# Designing a minibinder for a putative pre-16S rRNA nuclease

The starting design is a 69-residue minibinder that lays two helices against a putative pre-16S rRNA nuclease from the Parcubacteria group. All structures and binding outcomes here are predictions, with no experimental measurements behind them.

Target sequence: MSHVLAIDYGKKNVGIAITVDADHKIVPLTTLDACGPDFWDDMDECVKEHDISTIVVGLPLGLNDTETEQTREARDFIETVRARYALPVHEYDERMTSRLADQLVSQPLQTNMPVDHFVAAQILEEYLNKI

Starting binder sequence: SPRYRRYYLSYKRFADRLREEQRERIRAVERKYPEGSPEYIEAIRQIDEFYGKLLAIVEKYKNQFKDYQ

A model of the two together, with the target as the first chain:
């Protein structure tokens, strides 16, 4: 059975979500430490242990489609993922979503809990709704 | 399924930690402002709105697996 993995990429935290089962239930799977020594081993586990055939990565574009430093970092990450897994990797425009992270940033309150895997799950849900 | 029960319990624990964080912020407001003051009322409203939205997302994914608890 063929599944999709979605990534909410950031410099510090990388959120991972996957589909499971024939009905493609969405699982907010884990948040990984992008700076940790085990990052790529943990990524490999996420991709290889869940029968993943397609990867989707959120792309943080700036105002007026301007590429920011965060955009370039996400694109560099995407190319690394393509080379490592030899899988189709799709970009998802994060500006076109009611992302949890965007809603949280628009308020003065912040949670101390890492929510990146729930953001990845929303990216995945929206990606699947378009196809 | 042991996998699905693990997911359910993980999200339940996450939600419980968010509720504890919410209670801590409410207690800080209670220490800072008189109950019923405009500052108290607005701070509580903001806290409840923030955690309410976040918990709704977490509960949505948790409830996919509630039959496996």
């Amino acid at each position: 059975m063929s599944h999709v993995l979605a990534i909410d990429y950031g410099k510090k935290n990388v959120g991972i979500a996957i589909t499971v089962d024939a009905d493609h239930k969405i699982v907010p799977l884990t948040t990984l430490d992008a700076c940790g020594p085990d990052f790529w081993d943990d990524m490999d586990e996420c991709v290889k242990e869940h029968d993943i055939s397609t990867i989707v990565v959120g792309l943080p574009l700036g105002l007026n489609d301007t590429e920011t430093e965060q955009t370039r970092e996400a694109r560099d990450f995407i190319e690394t993922v393509r080379a490592r897994y030899a899988l189709p990797v799709h970009e998802y425009d994060e500006r076109m979503t009611s992302r949890l992270a965007d809603q949280l940033v628009s308020q003065p309150l912040q949670t101390n809990m890492p929510v990146d895997h729930f953001v990845a799950a929303q990216i995945l849900e929206e990606y699947l709704n378009k196809i | 399924s042991p996998r699905y029960r693990r997911y359910y319990l993980s999200y339940k624990r996450f939600a419980d930690r968010l509720r504890e964080e919410q209670r801590e912020r409410i207690r800080a407001v209670e220490r800072k402002y008189p109950e019923g003051s405009p500052e108290y009322i607005e701070a509580i409203r903001q806290i409840d709105e923030f955690y309410g939205k976040l918990l709704a997302i977490v509960e949505k994914y948790k409830n996919q697996f509630k039959d496996y608890q």

Binder helix 1 runs from Tyr4, beside target Val20 and Asp21, past Tyr11 and Phe14, both against target Phe118, to Glu21 and Arg25, which hydrogen-bond to the target's Gln110–Asn112 loop segment. Helix 2 runs back, placing Phe50 near that loop, Tyr61 between target Pro28 and Ala121, and Phe65 on target Lys25 and Val27. The starting design is the first running best.

## 1. Phe14→Gln/Glu49→Asn

Phe14→Gln/Glu49→Asn leaves the binder's predicted hold on the target tighter, and this candidate becomes the running best. In helix 1, Phe14 lies against target Met113, Pro114, Val115, His117 and Phe118. Gln14 keeps Met113 and Phe118 and hydrogen-bonds to His117, so an amide may suit this partly polar spot. Binder Arg17 also gains a bond to the target's Asn112 backbone. Asn49, in helix 2, only grazes target Gln103, but neither change can take sole credit.

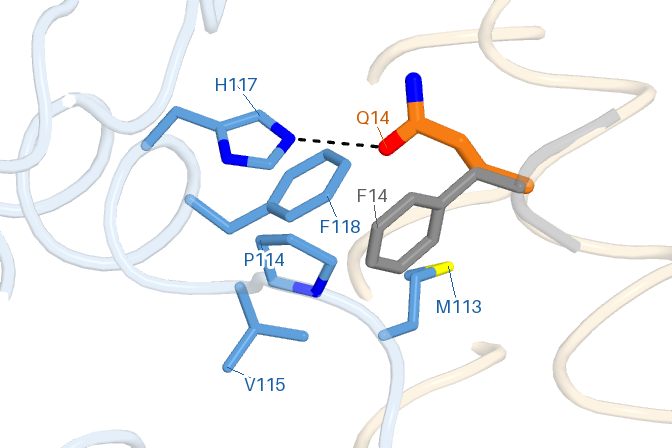
Phe14→Gln, with the old side chain in gray, the new in orange, and target Met113, Pro114, Val115, His117 and Phe118 in blue. These views use one predicted model apiece and draw its polar contacts as dashes; a bond that most other predictions lack is treated as absent in the text.

## 2. Tyr11→Arg/Leu18→Ile

The Tyr11→Arg/Leu18→Ile variant is predicted to bind much worse and is dropped. Arg11 keeps tyrosine's hydrogen bond to the target's Pro28 backbone and still meets Phe118, but no longer rests against the proline. A charged side chain may suit this nonpolar patch poorly. Ile18, like leucine, touches target Met113.

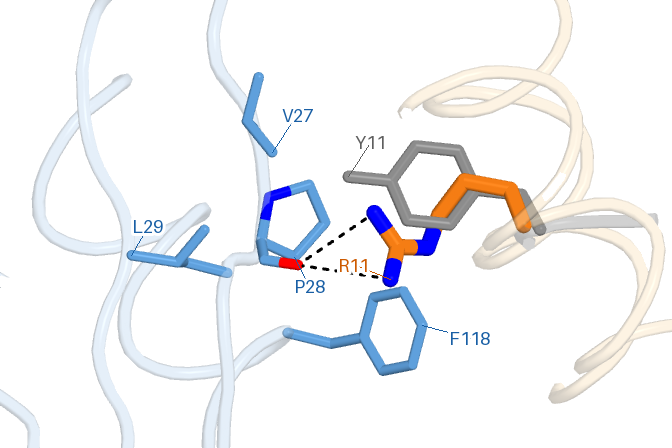
Tyr11→Arg beside target Val27, Pro28, Leu29 and Phe118.

## 3. Tyr11→Leu/Lys53→Leu

With Tyr11→Leu/Lys53→Leu, predicted binding comes out about equal to the running best, which stays. Leu11 gives up the backbone bond but still covers target Pro28 and Phe118, suggesting that nonpolar contact can suffice here. In helix 2, Leu53 trades lysine's hydrogen bond to target Gln103 for contact with Leu100.

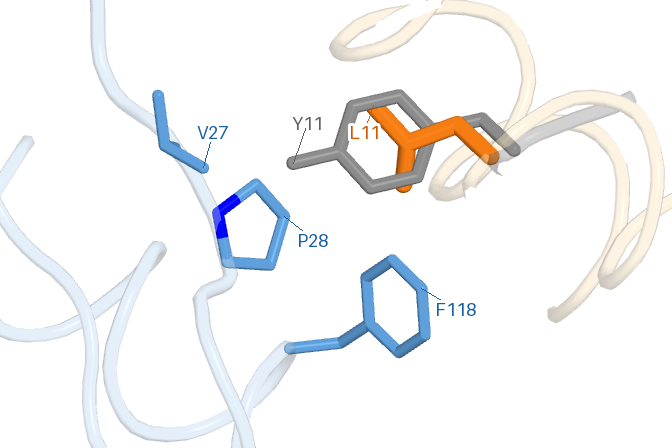
Tyr11→Leu beside target Val27, Pro28 and Phe118.

## 4. Gln14→Met/Phe65→Glu

With Gln14→Met/Phe65→Glu, this binder is expected to grip the target far less well. It has no reliable modelled placement, so its contacts are unknown. Methionine cannot reproduce glutamine's bond to target His117, and glutamate puts a charge where a ring covered target Val27; either could be costly.

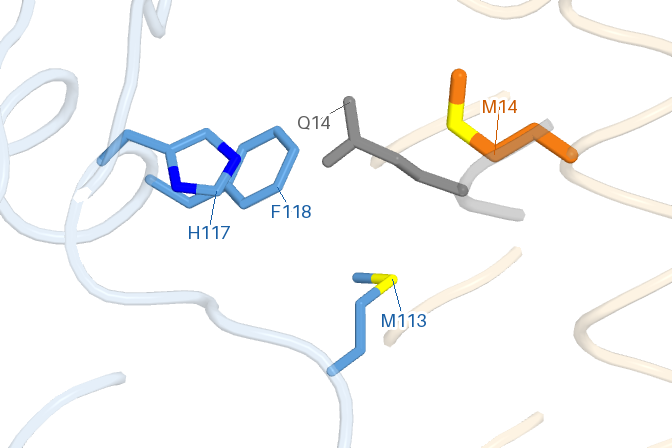
Gln14→Met, laid onto the earlier design's pose, near target Met113, His117 and Phe118.

## 5. Phe50→Leu/Tyr61→Leu

After Phe50→Leu/Tyr61→Leu, binding is expected to decrease sharply relative to the running best. Phe50 spans target Leu104, Gln107 and Leu109–Thr111, whereas Leu50 reaches only Leu109. Leu61 retains tyrosine's nonpolar neighbors but loses its hydrogen bond to target Glu125. Leucine may be too small to replace one or both rings.

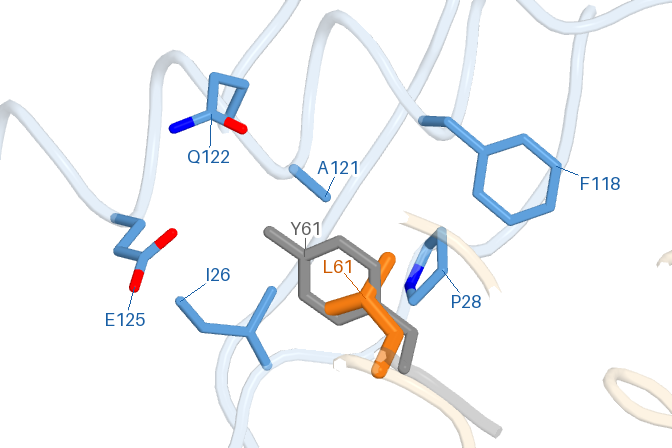
Tyr61→Leu among target Ile26, Pro28, Phe118, Ala121 and Glu125.

## 6. Gln14→Ala/Leu18→Ile/Glu21→Ala/Phe65→Ser

Gln14→Ala/Leu18→Ile/Glu21→Ala/Phe65→Ser leaves the predicted hold far looser than that of the running best. Where this candidate sits is uncertain. The alanines remove side chains that bonded to target His117, Thr111 and Asn112, and serine removes the ring over target Val27, plausibly weakening both ends of the interface.

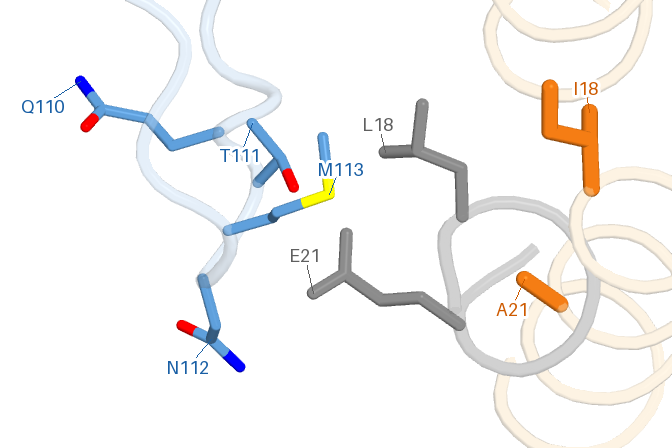
Glu21→Ala and Leu18→Ile, laid onto the earlier design's pose, beside target Gln110, Thr111, Asn112 and Met113.

## 7. Tyr4→Leu/Tyr11→His/Gln14→Phe/Asp16→Glu

The Tyr4→Leu/Tyr11→His/Gln14→Phe/Asp16→Glu variant is dropped, with much poorer predicted binding. Leu4 loses tyrosine's bond to target Asp21 and only skims the surface. Restoring Phe14 adds target Val115 but forfeits the His117 bond, and binder Arg17 releases the target's Asn112 backbone. These losses may add up. His11 preserves tyrosine's contacts, and position 16 has no lasting contact either way.

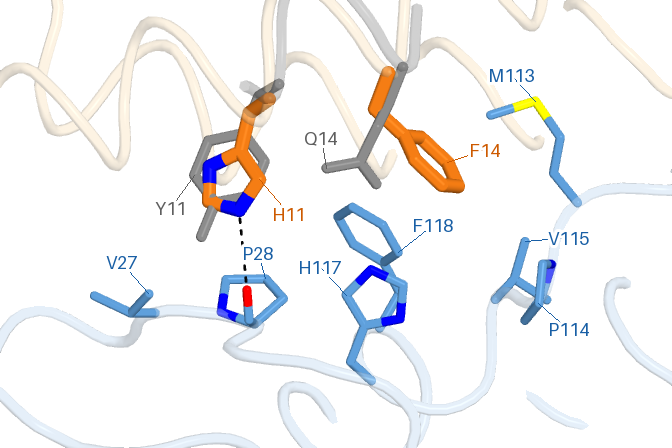
Gln14→Phe and Tyr11→His near target Pro28, Met113, Val115, His117 and Phe118.

## 8. Arg3→Phe/Tyr61→Ser

With Arg3→Phe/Tyr61→Ser, predicted binding comes out far weaker than for the running best. Tyr61 fills the space among target Ile26, Pro28, Phe118, Ala121 and Glu125; Ser61 reaches only Pro28, probably leaving a gap. Binder Lys60 also loses its salt bridge to target Glu125. At the start of helix 1, Phe3 gives up arginine's contact with target Val20.

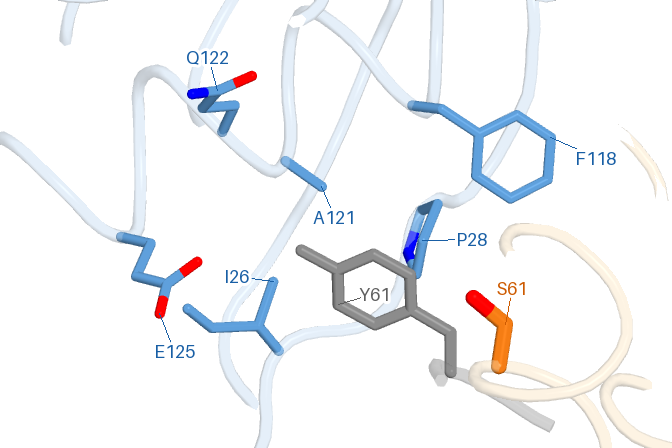
Tyr61→Ser among target Ile26, Pro28, Phe118, Ala121 and Glu125.

## 9. Tyr4→Phe/Tyr11→Leu/Gln46→Glu/Ile57→Val

With Tyr4→Phe/Tyr11→Leu/Gln46→Glu/Ile57→Val, this binder is predicted to grip the target better, and it becomes the running best. Phe4 loses the hydrogen bond to target Asp21 but settles against Val20, which binder Phe65 now also reaches. Leu11 again covers target Pro28 and Phe118. In helix 2, Val57 keeps target Phe118 but leaves Leu100, while Glu46, like glutamine, only brushes target Leu109. Better nonpolar contact around Val20 may contribute, though candidate 3 also gains contact there without improving, so the cause remains unclear.

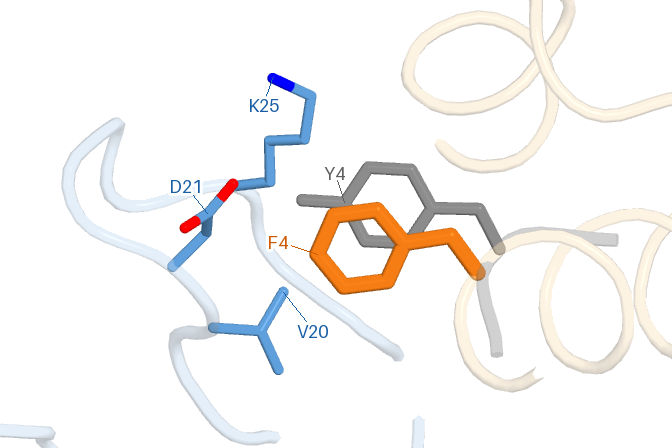
Tyr4→Phe beside target Val20, Asp21 and Lys25.

## 10. Leu18→Val/Ile47→Asp

After Leu18→Val/Ile47→Asp, binding is expected to fall steeply relative to the running best. No dependable arrangement of the complex emerges. Valine is shorter than the leucine that met target Met113, and aspartate puts a charge where isoleucine lightly touched target Leu109. Both also favor helices less, so the binder's fold could suffer.

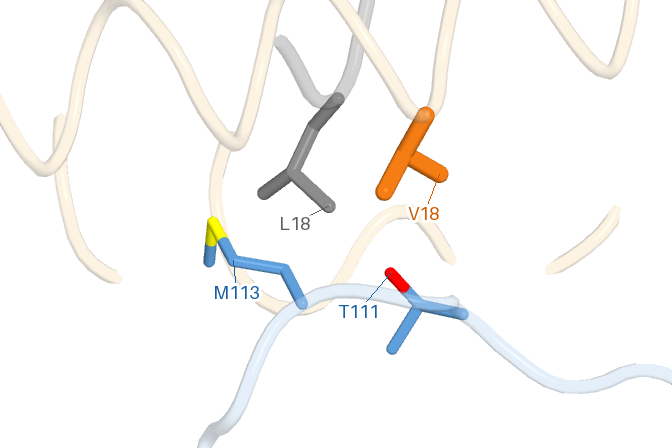
Leu18→Val, laid onto the earlier design's pose, near target Thr111 and Met113.

## 11. Leu11→Ala/Phe65→Tyr

Leu11→Ala/Phe65→Tyr leaves the predicted hold much looser than that of the running best. Ala11 loses target Pro28 and Phe118, apparently being too short to reach them. Tyr65 keeps target Val27 and bonds to the Ile26 backbone, but leaves Val20 and Lys25. The new bond does not seem to repay the lost packing.

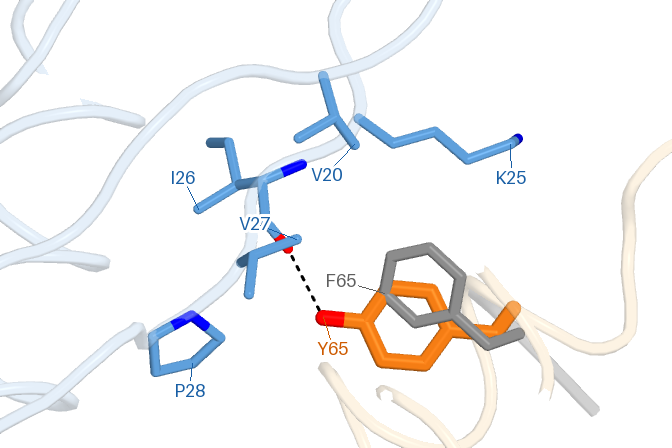
Phe65→Tyr beside target Val20, Lys25, Ile26 and Val27.

## 12. Gln14→Arg/Leu18→Phe/Arg25→His/Tyr51→Phe

The Gln14→Arg/Leu18→Phe/Arg25→His/Tyr51→Phe variant is predicted to bind worse and is set aside. Arg14 bonds to the target's Pro114 backbone instead of His117. His25 touches target Leu109 but loses arginine's bond to the Gln110 backbone. Phe18 adds target Thr111, and position 51 in helix 2 remains peripheral. The altered hydrogen bonding may outweigh the extra contact.

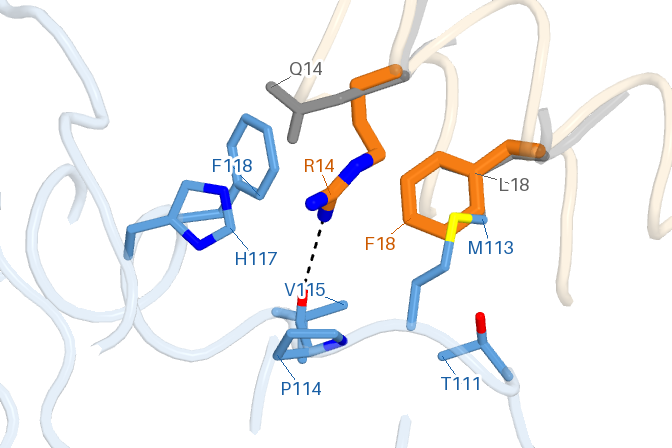
Gln14→Arg and Leu18→Phe near target Thr111, Met113, Pro114, His117 and Phe118.

## 13. Leu11→Glu/Phe65→Met

With Leu11→Glu/Phe65→Met, predicted binding comes out weaker than for the running best. Glu11 loses target Phe118 and only skims Val27 and Pro28, consistent with this patch preferring an uncharged partner. Met65 keeps target Lys25 and Val27 but misses Val20.

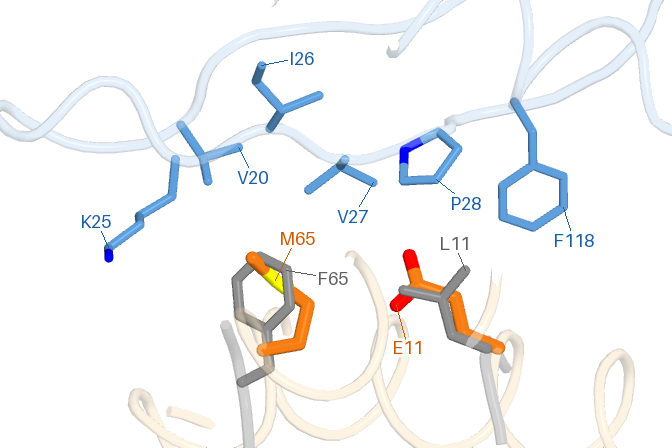
Phe65→Met and Leu11→Glu near target Val20, Lys25, Val27, Pro28 and Phe118.

## 14. Glu21→Val/Val57→Ile

With Glu21→Val/Val57→Ile, this binder's predicted grip is far worse. Val21 still touches target Thr111 but cannot make glutamate's hydrogen bonds to it or to the Asn112 backbone. Binder Arg17 and Arg25 lose their loop bonds too. Ile57 regains target Leu100 and was present in earlier running bests, so losing Glu21 is the likelier cause.

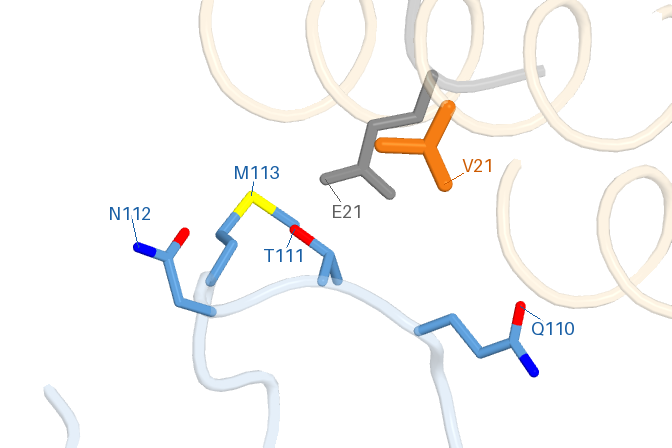
Glu21→Val beside target Gln110, Thr111, Asn112 and Met113.

## 15. Gln14→Ile/Glu21→Asp/Arg25→Ala/Lys53→Leu

After Gln14→Ile/Glu21→Asp/Arg25→Ala/Lys53→Leu, binding is expected to drop well below the running best. Ile14 keeps target Met113 and Phe118 without bonding to His117. Asp21 retains glutamate's charge but seems too short to bond to target Thr111 and Asn112, and Ala25 loses the Gln110 backbone. Leu53's new contacts with target Leu100 and Gln103 apparently cannot compensate.

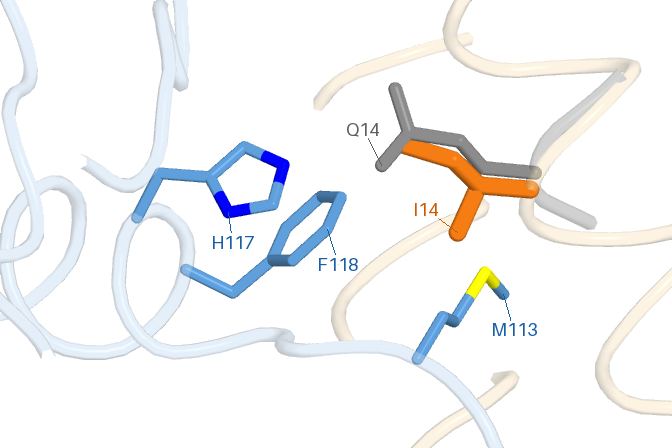
Gln14→Ile beside target Met113, His117 and Phe118.

## 16. Arg17→Ile/Tyr61→Trp

Arg17→Ile/Tyr61→Trp leaves the predicted hold about as it was, and the running best stays. Ile17 keeps target Met113 but loses arginine's bond to the Asn112 backbone. Trp61 loses the bond to target Glu125, yet lies against it, keeps Ile26, Pro28 and Ala121, and adds Phe118. This site appears to accept another large ring, although the changes could offset each other.

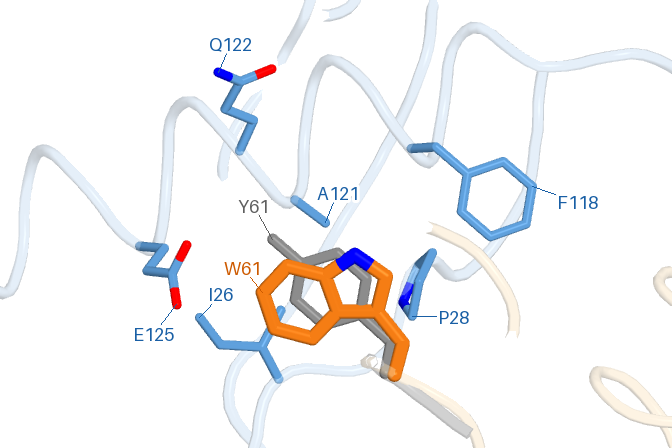
Tyr61→Trp among target Ile26, Pro28, Phe118, Ala121 and Glu125.

## The best design and what the target wants

Candidate 9 is the best overall, with a confidently modelled interface and predicted binding far better than the start. It carries Tyr4→Phe/Tyr11→Leu/Phe14→Gln/Gln46→Glu/Glu49→Asn/Ile57→Val.

Final binder sequence: SPRFRRYYLSLKRQADRLREEQRERIRAVERKYPEGSPEYIEAIREIDNFYGKLLAVVEKYKNQFKDYQ

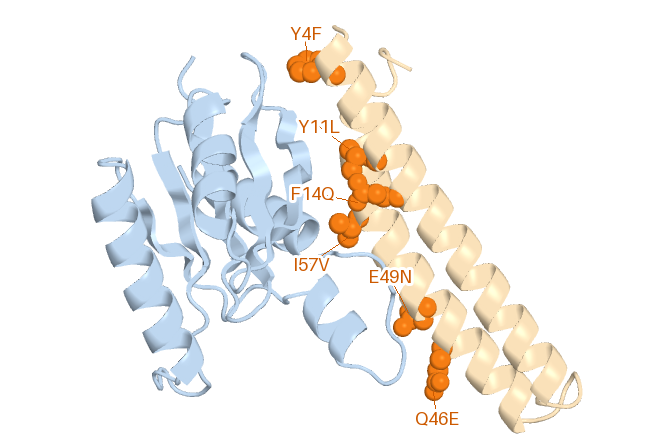
The final complex, with the target in pale blue, the binder in pale orange, and side chains that differ from the start as orange spheres.

Every candidate combines changes, so preferences at individual positions are inferences. Around target Pro28 and Phe118, the predictions favor leucine or tyrosine at binder position 11 and a large aromatic, tyrosine or tryptophan, at 61. They favor phenylalanine at 4 and 65 to cover target Val20 and, from 65, Val27.

Along the target's Leu109–His117 stretch, the predictions favor polar side chains with enough reach: binder Gln14 for His117, Glu21 for Thr111 and Asn112, and Arg25 for the Gln110 backbone. Binder Leu18 and Phe50 supply the nonpolar contact alongside. Positions 17 and 53 appear more tolerant.

The predictions argue against a charged or tiny residue at binder position 11, shrinking the rings at 50 and 61, replacing Leu18 or Phe65, and shortening or neutralizing Glu21.